Nanobody edits against a Helicobacter nucleoid-associated protein

A glycine, the first of three in a row, sat in a loop at the site studied here, with no side chain to shield its backbone. The target was the nucleoid-associated protein BKH40_02755 from Helicobacter, possibly just one domain of it, and the binder was a 121-residue nanobody. All structures were computed, and each reported change in binding reflects how a prediction rated that variant's interface, not a measurement.

Target sequence: MFDPKILQNLMGSVQEQIQNYEDEAKNKVFSTKSGGGLVEVKMNGNGEVIDITIDDELLSDKSSLQVLLISAINEANKEVENLKKESAMSKLKDFNLFT

Starting nanobody: EVQLVESGGGLVQAGGSLRLSCAASGRTSSIFAMGWFRQAPGKERTFVARIRLAGSGTYYADSVKGRFTISRDNAKNTVYLQMNSLKPEDTAIYYCAAMSVSNSSRDYDYWGQGTQVTVSS

Predicted complex (target, then binder):
Amino acid sequence: MFDPKILQNLMGSVQEQIQNYEDEAKNKVFSTKSGGGLVEVKMNGNGEVIDITIDDELLSDKSSLQVLLISAINEANKEVENLKKESAMSKLKDFNLFT
Amino acid sequence: EVQLVESGGGLVQAGGSLRLSCAASGRTSSIFAMGWFRQAPGKERTFVARIRLAGSGTYYADSVKGRFTISRDNAKNTVYLQMNSLKPEDTAIYYCAAMSVSNSSRDYDYWGQGTQVTVSS
Repeated sequence: MFDPKILQNLMGSVQEQIQNYEDEAKNKVFSTKSGGGLVEVKMNGNGEVIDITIDDELLSDKSSLQVLLISAINEANKEVENLKKESAMSKLKDFNLFT
Repeated sequence: EVQLVESGGGLVQAGGSLRLSCAASGRTSSIFAMGWFRQAPGKERTFVARIRLAGSGTYYADSVKGRFTISRDNAKNTVYLQMNSLKPEDTAIYYCAAMSVSNSSRDYDYWGQGTQVTVSS
């Protein structure tokens, strides 16, 4: 009733879809800004910080820089978590359709 | 939400002084900076001064440097604009504005209704 080759092929297909998602997520780059644009953080869909832009106005104001960095990074992390949730639900849907 | 209420406007002779106040209420812990803008009749609203609430930093338009001083009282969530050596060209509606930490543009998030300052010659 359960063919070992069918299970093997199904598990391989799931692994391929996970790898495809991870590759696609690295290519999604987004940015968040804080303090009216004085800080900008660019992050990919895997949660890696790609770039940080800091306005020279902040270089003599450590406290403002810290507050704005925390805000922009936390907003970017929320976007990554939303993307991961959407992908997980989509992968479950696609898996159910093949089975 | 944040609400801003200005006070302290009025009529003053040239060379005189006024002190404006802006009291913030609501979710004030999210405010990064507060400032003052002014709008003369028939003109665009222009920047006057701003102050950061989380750190240190005051900024002034060139036209008011040396005459105006912005300050804050974080315990009262209030920002002040001390206006000295007033000139007739300082006549305008003065608006308080606030920018949140999470703001992504140069536009301020919150605005007061304004207070009239009239400087007679």

Numbering runs sequentially along each chain, not by an antibody scheme. All edits were in the nanobody, and target residues are identified as such.

The target's glycine loop, G35 to G37, lay beside a helical surface carrying the greasy V67 and L68 and the acidic E57, with D61 in a nearby loop. In the starting design, nanobody F32 in CDR1 rested against target G35, L38, S64 and L68. In CDR2, R52 formed salt bridges with target E57 and D61, Y59 hydrogen-bonded to E57, and the S56 backbone bonded to D61. In CDR3, M99 lay over the glycine loop, while V101 and N103 bonded to it backbone to backbone. This design was the initial running best.

Trial 1, V101S/R106Y, ranked far worse than the running best. V101 had bonded to the backbone of target G35 and pressed its side chain against V67, whereas R106, also in CDR3, had only grazed target G36 and D55. The variant could not be docked with confidence, so its contacts were unknown. Putting polar serine against a greasy helix was a plausible cause, but the edits could not be separated.

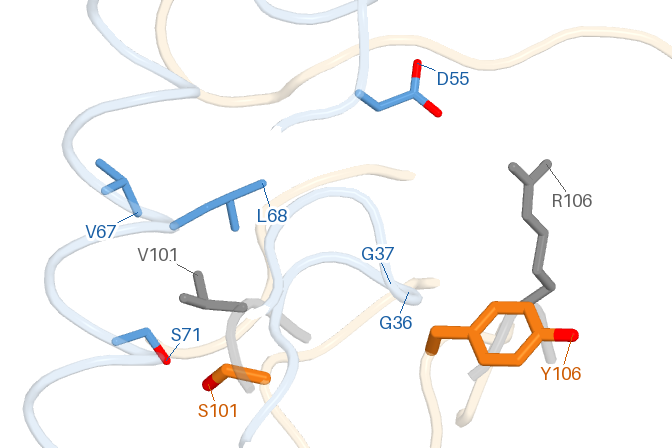
V101S/R106Y laid onto the earlier pose near target G36, D55 and V67, with old side chains gray, new ones orange and target residues blue. Dashes in these pictures mark polar contacts in a single prediction; a bond that most other predictions lack is treated as absent in the text.

In trial 2, F32L/R106L was predicted to be strongly deleterious, and no reliable pose emerged. The F32 ring had spanned the space between the target's glycine loop and its helix. Leucine is also hydrophobic, but it is smaller and lacks a flat face, so it may have filled that space poorly. The accompanying loss of R106's charge left the cause open.

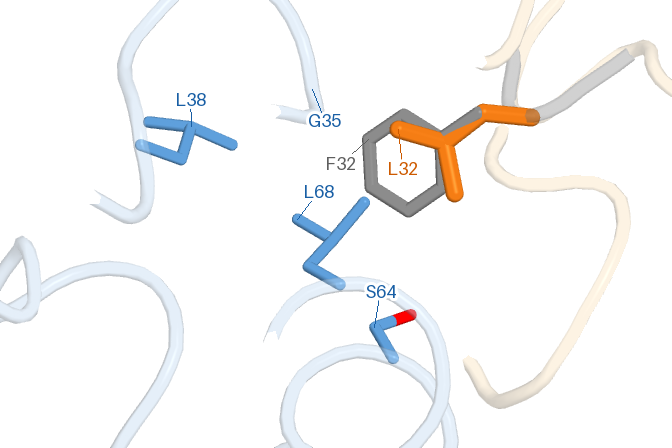
F32L laid onto the earlier pose among target G35, L38, S64 and L68.

Trial 3 made A54Q/G55E in CDR2, and the predicted effect was negative. Both small residues had skimmed target S63 and S64, with A54 also near V67 and G55 near D61. The new placement was uncertain. A glutamate close to target D61 could have been repelled, and replacing glycine also restricts the shapes a loop can take.

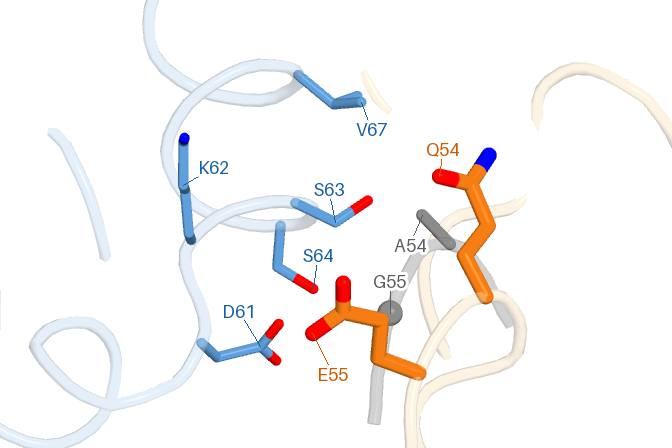
A54Q/G55E beside target D61, S63, S64 and V67.

V101N alone, in trial 4, ranked worse and gave no dependable pose. Asparagine has the same backbone groups as valine for bonding to target G35, so the side chain was the likely problem. Its amide needs hydrogen-bond partners, which the hydrocarbon surface of target V67 cannot supply.

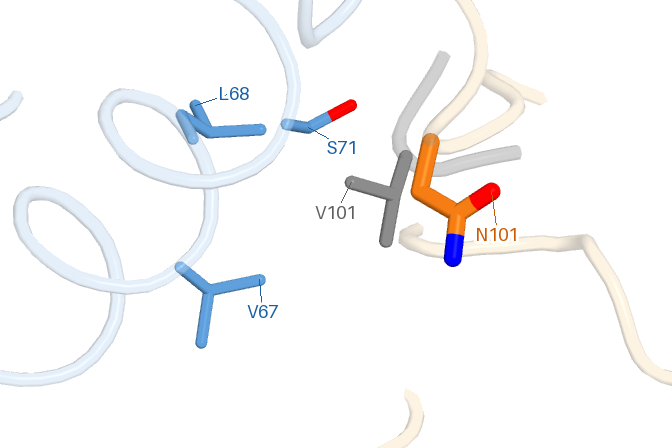
V101N facing target V67, L68 and S71.

Trial 5 tested F32L by itself, and it was predicted to be very harmful. With the ring gone from its seat among target G35, L38, S64 and L68, the model no longer settled on a binding arrangement. This edit was therefore enough to account for trial 2, and it suggested that the position needed size and shape as well as hydrophobicity.

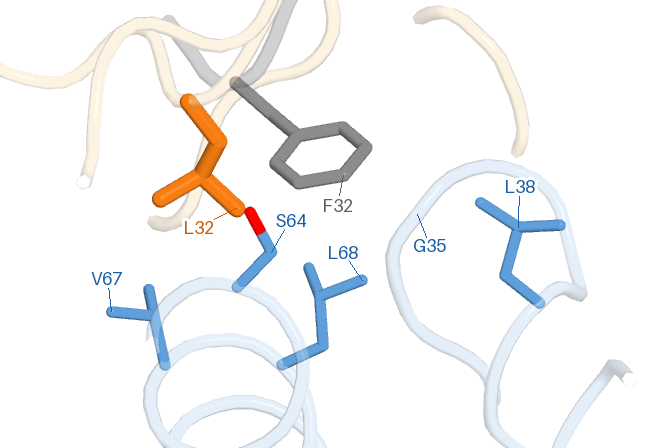
F32L with target G35, L38, S64, V67 and L68.

For F32L/G55K, in trial 6, the predicted effect was strongly negative, again without a trustworthy pose. Lysine at position 55 could in principle have paired with target D61, which the glycine had only brushed. Any such benefit did not make up for losing the ring, and the lysine's own effect remained unknown.

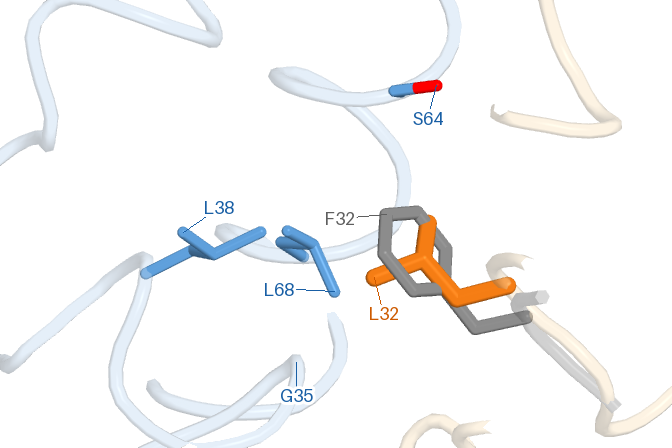
The F32L edit of F32L/G55K, amid target G35, L38, S64 and L68.

Trial 7, R50K/V101G/S102I, ranked far worse, and the complex was too uncertain to read. R50 in CDR2 had been at the fringe of target E57, and S102 in CDR3 at the fringe of target K33, S34 and S71. V101G removed the side chain that met target V67 and probably loosened a backbone that had bonded to G35. That fitted the earlier results at 101, though the other edits could have contributed.

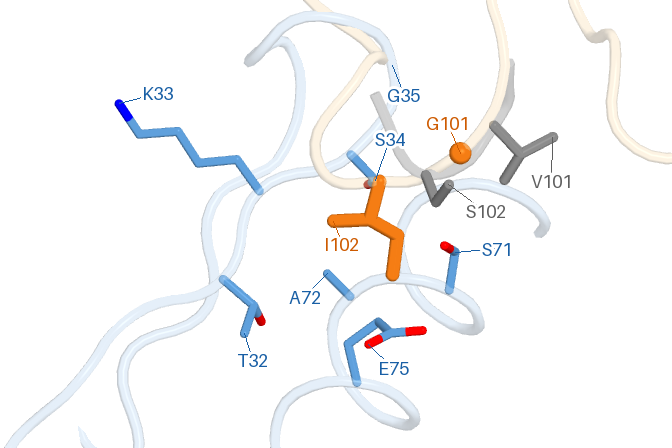
V101G and S102I laid onto the earlier pose near target K33, S34, G35 and S71.

In trial 8, R52F/V101I was predicted to be beneficial and became the running best. R52 gave up its salt bridges to target E57 and D61, and F52 instead lay against target L38 and E57. Y59 lost its hold on E57, while the backbone of nanobody G57 gained a hydrogen bond to target D61. I101 kept valine's backbone bond to target G35 and its contact with V67, with a slightly larger hydrophobic side chain. Exposed salt bridges compete with water and can be worth less than covering a leucine with a ring. That may explain the gain, but neither edit was tested alone.

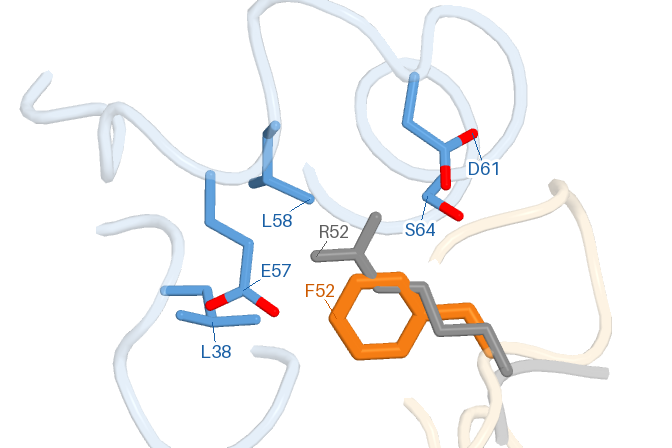
R52F among target L38, E57, L58, D61 and S64.

G57S, in trial 9, ranked better and was carried forward. The backbone bond from this CDR2 position to target D61 survived, and the new side chain added contact with the same aspartate. Serine probably suited the spot because it is small enough to leave the backbone in place and carries a hydroxyl compatible with a carboxylate.

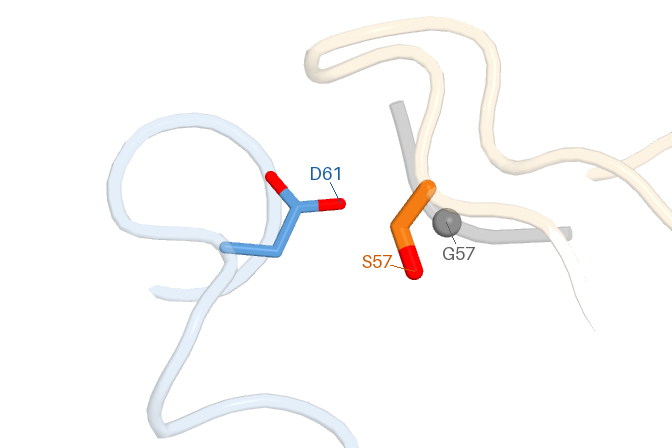
G57S next to target D61.

The predicted effect of I101W, in trial 10, was strongly negative. Tryptophan still bonded to the backbone of target G35 and still touched V67. Elsewhere in CDR3, N103 stopped leaning on target G36 and S104 came against target K33. These modest shifts did not explain so large a drop. The indole may simply have been too bulky, which together with V101N pointed to a medium-sized aliphatic residue here.

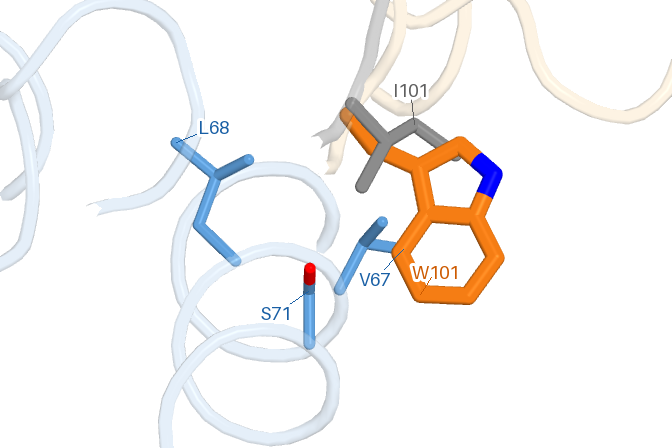
I101W against target V67, L68 and S71.

Trial 11 combined S56G/S100L/N103S, which was predicted to be helpful, and all three edits entered the running best. Position 56, by then only marginally in contact with target D61, stayed that way, as did position 100 with target G35. S103 kept the backbone bonds to target G35 and G36 but lost asparagine's packing on G36, and S104 settled against target K33. A smaller residue at 103 may have let CDR3 sit more comfortably, but the contacts did not single out a cause.

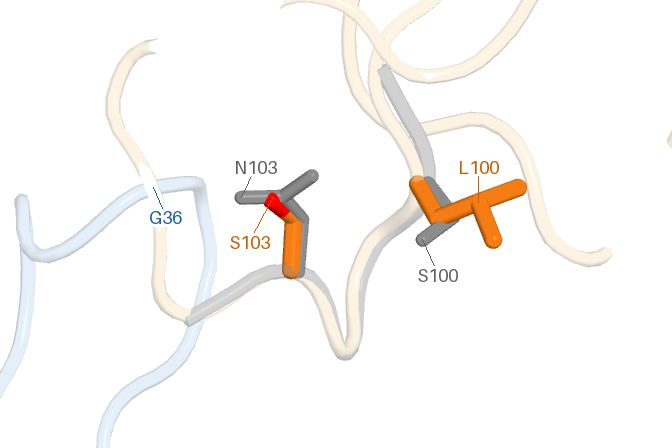
N103S and S100L with target G36.

F32L/M99L/S104T ranked worse in trial 12. This time the leucine at 32 could be examined in place: it still touched target G35 and L68 but no longer reached L38 or S64. L99 scarcely met target G35, where the longer methionine had covered G35 and G36. T104 stayed on target K33, and I101 picked up target L68. Thinner packing around the glycine loop was the likely cost, although only F32L had been shown to be unfavorable alone.

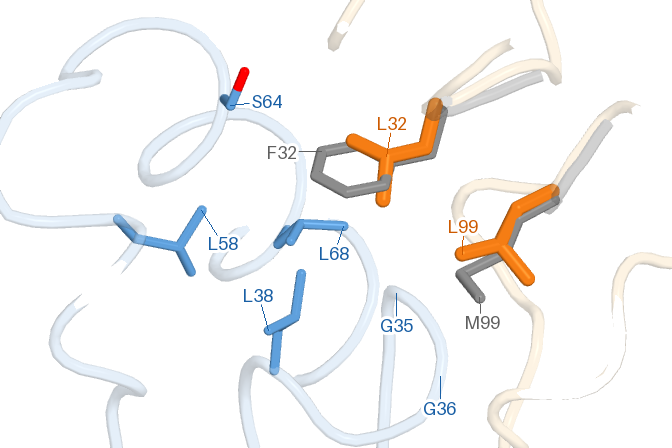
F32L and M99L near target G35, G36, L38, S64 and L68.

In trial 13, A54H was predicted to be neutral and was not kept. Histidine retained alanine's contact with target S63 and extended to V67, while S104 slipped off target K33. Position 54 apparently had room for a larger residue but offered no net reward for this one.

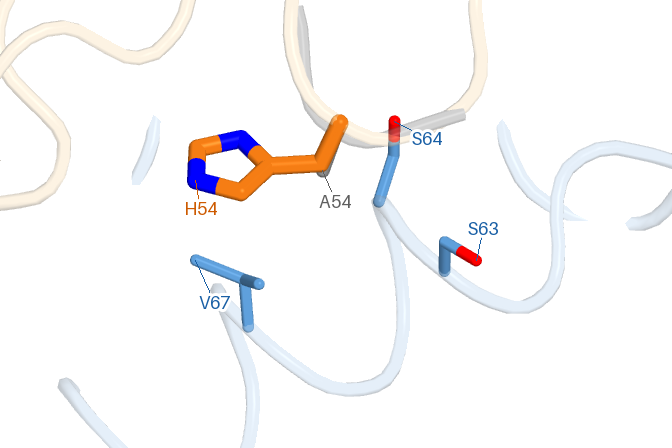
A54H alongside target S63, S64 and V67.

R50A/S102D/S105F, in trial 14, was predicted to be highly deleterious and yielded no credible pose. In the running best, R50 now formed a salt bridge with target E57, a partner once held by R52, and alanine could not make it. S102 had only brushed target K33 and S71, and S105 target G36. The missing salt bridge was the most visible suspect, but a new charge or a bulky ring in CDR3 could also have interfered.

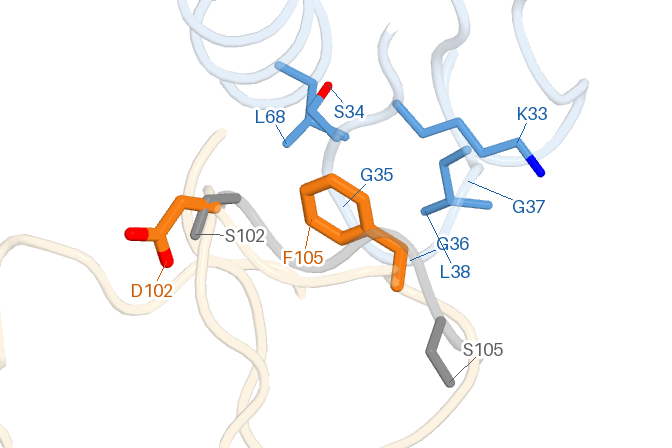
S102D and S105F laid onto the earlier pose near target K33, G35, G36 and G37.

Trial 15 introduced S57P/S104D/S105T, with a negative predicted effect. In the running best, nanobody S57 hydrogen-bonded to target D61 through both backbone and side chain. Proline, which has neither a backbone NH nor a hydroxyl, merely touched it. Nearby, F52 shifted from target L58 and S64 toward E57, and G55 lost a backbone bond to target S64. D104 remained against target K33 with no salt bridge, and T105 stayed peripheral. The lost contacts clustered in CDR2, making proline the likeliest cause.

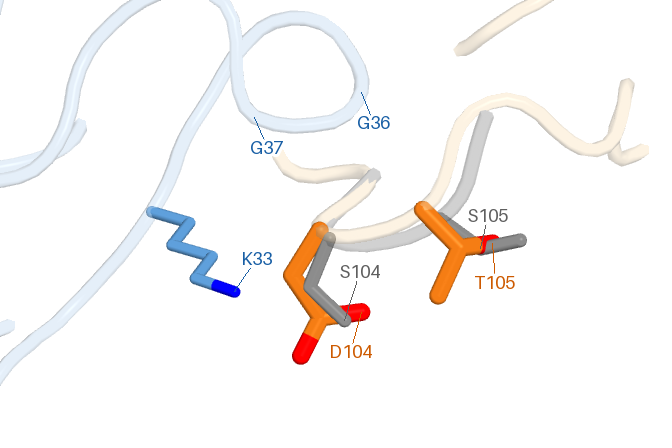
S104D and S105T beside target K33, G36 and G37.

F52P/L100G/S103N ranked far worse in trial 16, with no well-defined placement. F52 had been seated against target L38, L58 and S64, and proline would both remove that ring and constrain the backbone. L100 had hardly touched target G35, though glycine there might have loosened CDR3. Asparagine at 103 had bonded to the glycine loop in earlier designs, so that reversion seemed a less likely explanation.

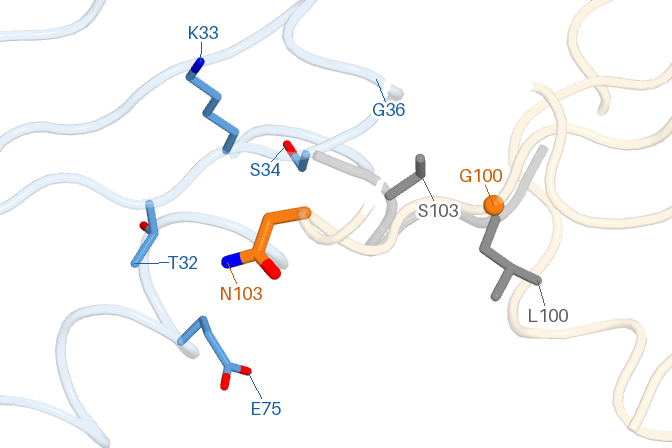
S103N and L100G laid onto the earlier pose near target K33, S34 and G36.

In trial 17, G55S/S102F/S105R was predicted to be harmful. S55 exchanged glycine's backbone bond to target S64 for side-chain bonds to D61 and S64. At the same time, nanobody S57 lost its backbone bond to D61, and F52 drew away from target L58 and S64. F102 and R105 stayed at the margin, like the serines they replaced. The new hydrogen bonds may have come at the expense of CDR2's overall fit.

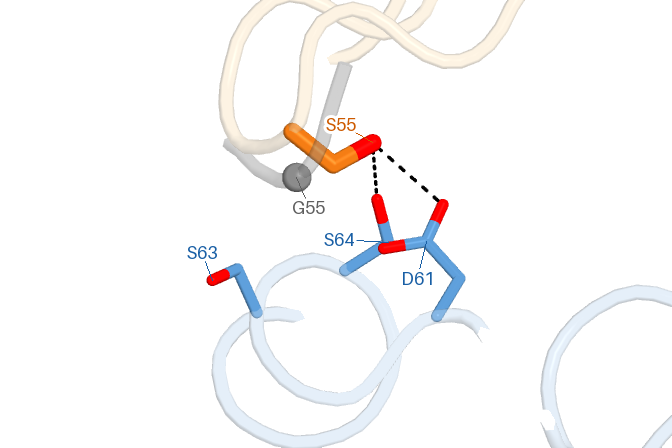
G55S with target D61, S63 and S64.

Trial 18, S104Y/S105G, ranked about the same as the running best and was not adopted. Where serine had simply touched target K33, Y104 lay along target T32, K33 and E75. It hydrogen-bonded to E75 and to the K33 backbone, and its own backbone bonded to target G37. G105 remained just within reach of target G36. The richer contacts brought no predicted gain, perhaps because they replaced bonds to water or because the glycine offset them.

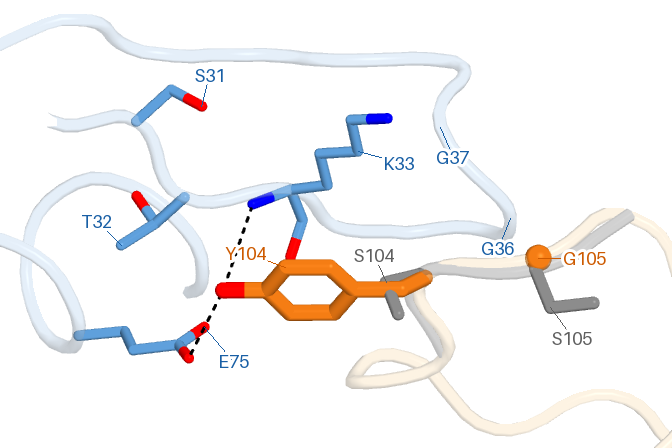
S104Y/S105G near target T32, K33, G36, G37 and E75.

The best design overall came from trial 11 and carried R52F/S56G/G57S/S100L/V101I/N103S. It ranked far better than the start, and its interface was predicted with confidence.

Final nanobody: EVQLVESGGGLVQAGGSLRLSCAASGRTSSIFAMGWFRQAPGKERTFVARIFLAGGSTYYADSVKGRFTISRDNAKNTVYLQMNSLKPEDTAIYYCAAMLISSSSRDYDYWGQGTQVTVSS

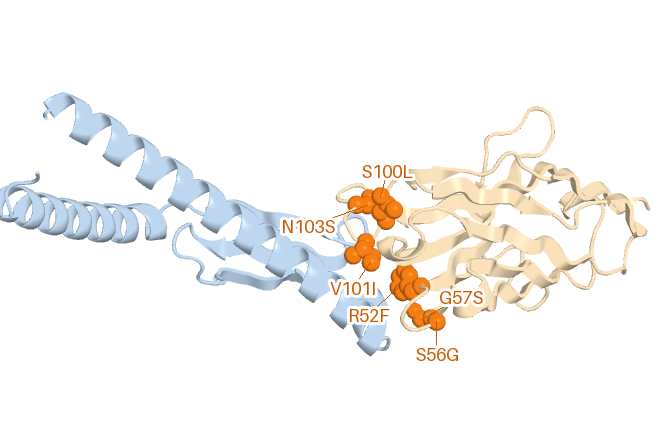
The final complex, with the target pale blue, the nanobody pale orange and the side chains that differ from the start as orange spheres.

For this target, the predictions favored a CDR3 that bonds backbone to backbone with target G35 and G36 through positions 101 and 103, backed by well-fitted hydrophobic side chains. They favored phenylalanine at 32 between the loop and the helix, and valine or isoleucine at 101 against target V67. Methionine at 99 over the glycines and serine at 103 were part of the best design, though neither was isolated.

In CDR2, the predictions favored a small hydrogen-bonding serine at 57 for target D61. With less direct support, they favored phenylalanine at 52 against target L38 and L58, arginine at 50 for target E57, and glycine at 55 beside target S64. Positions 54 and 104 could take larger residues, but with no predicted gain. The clearest things to avoid were leucine at 32 and a polar or very bulky residue at 101. Proline at 52 or 57 and any replacement of G55 also looked unfavorable, though these were only tried alongside other edits.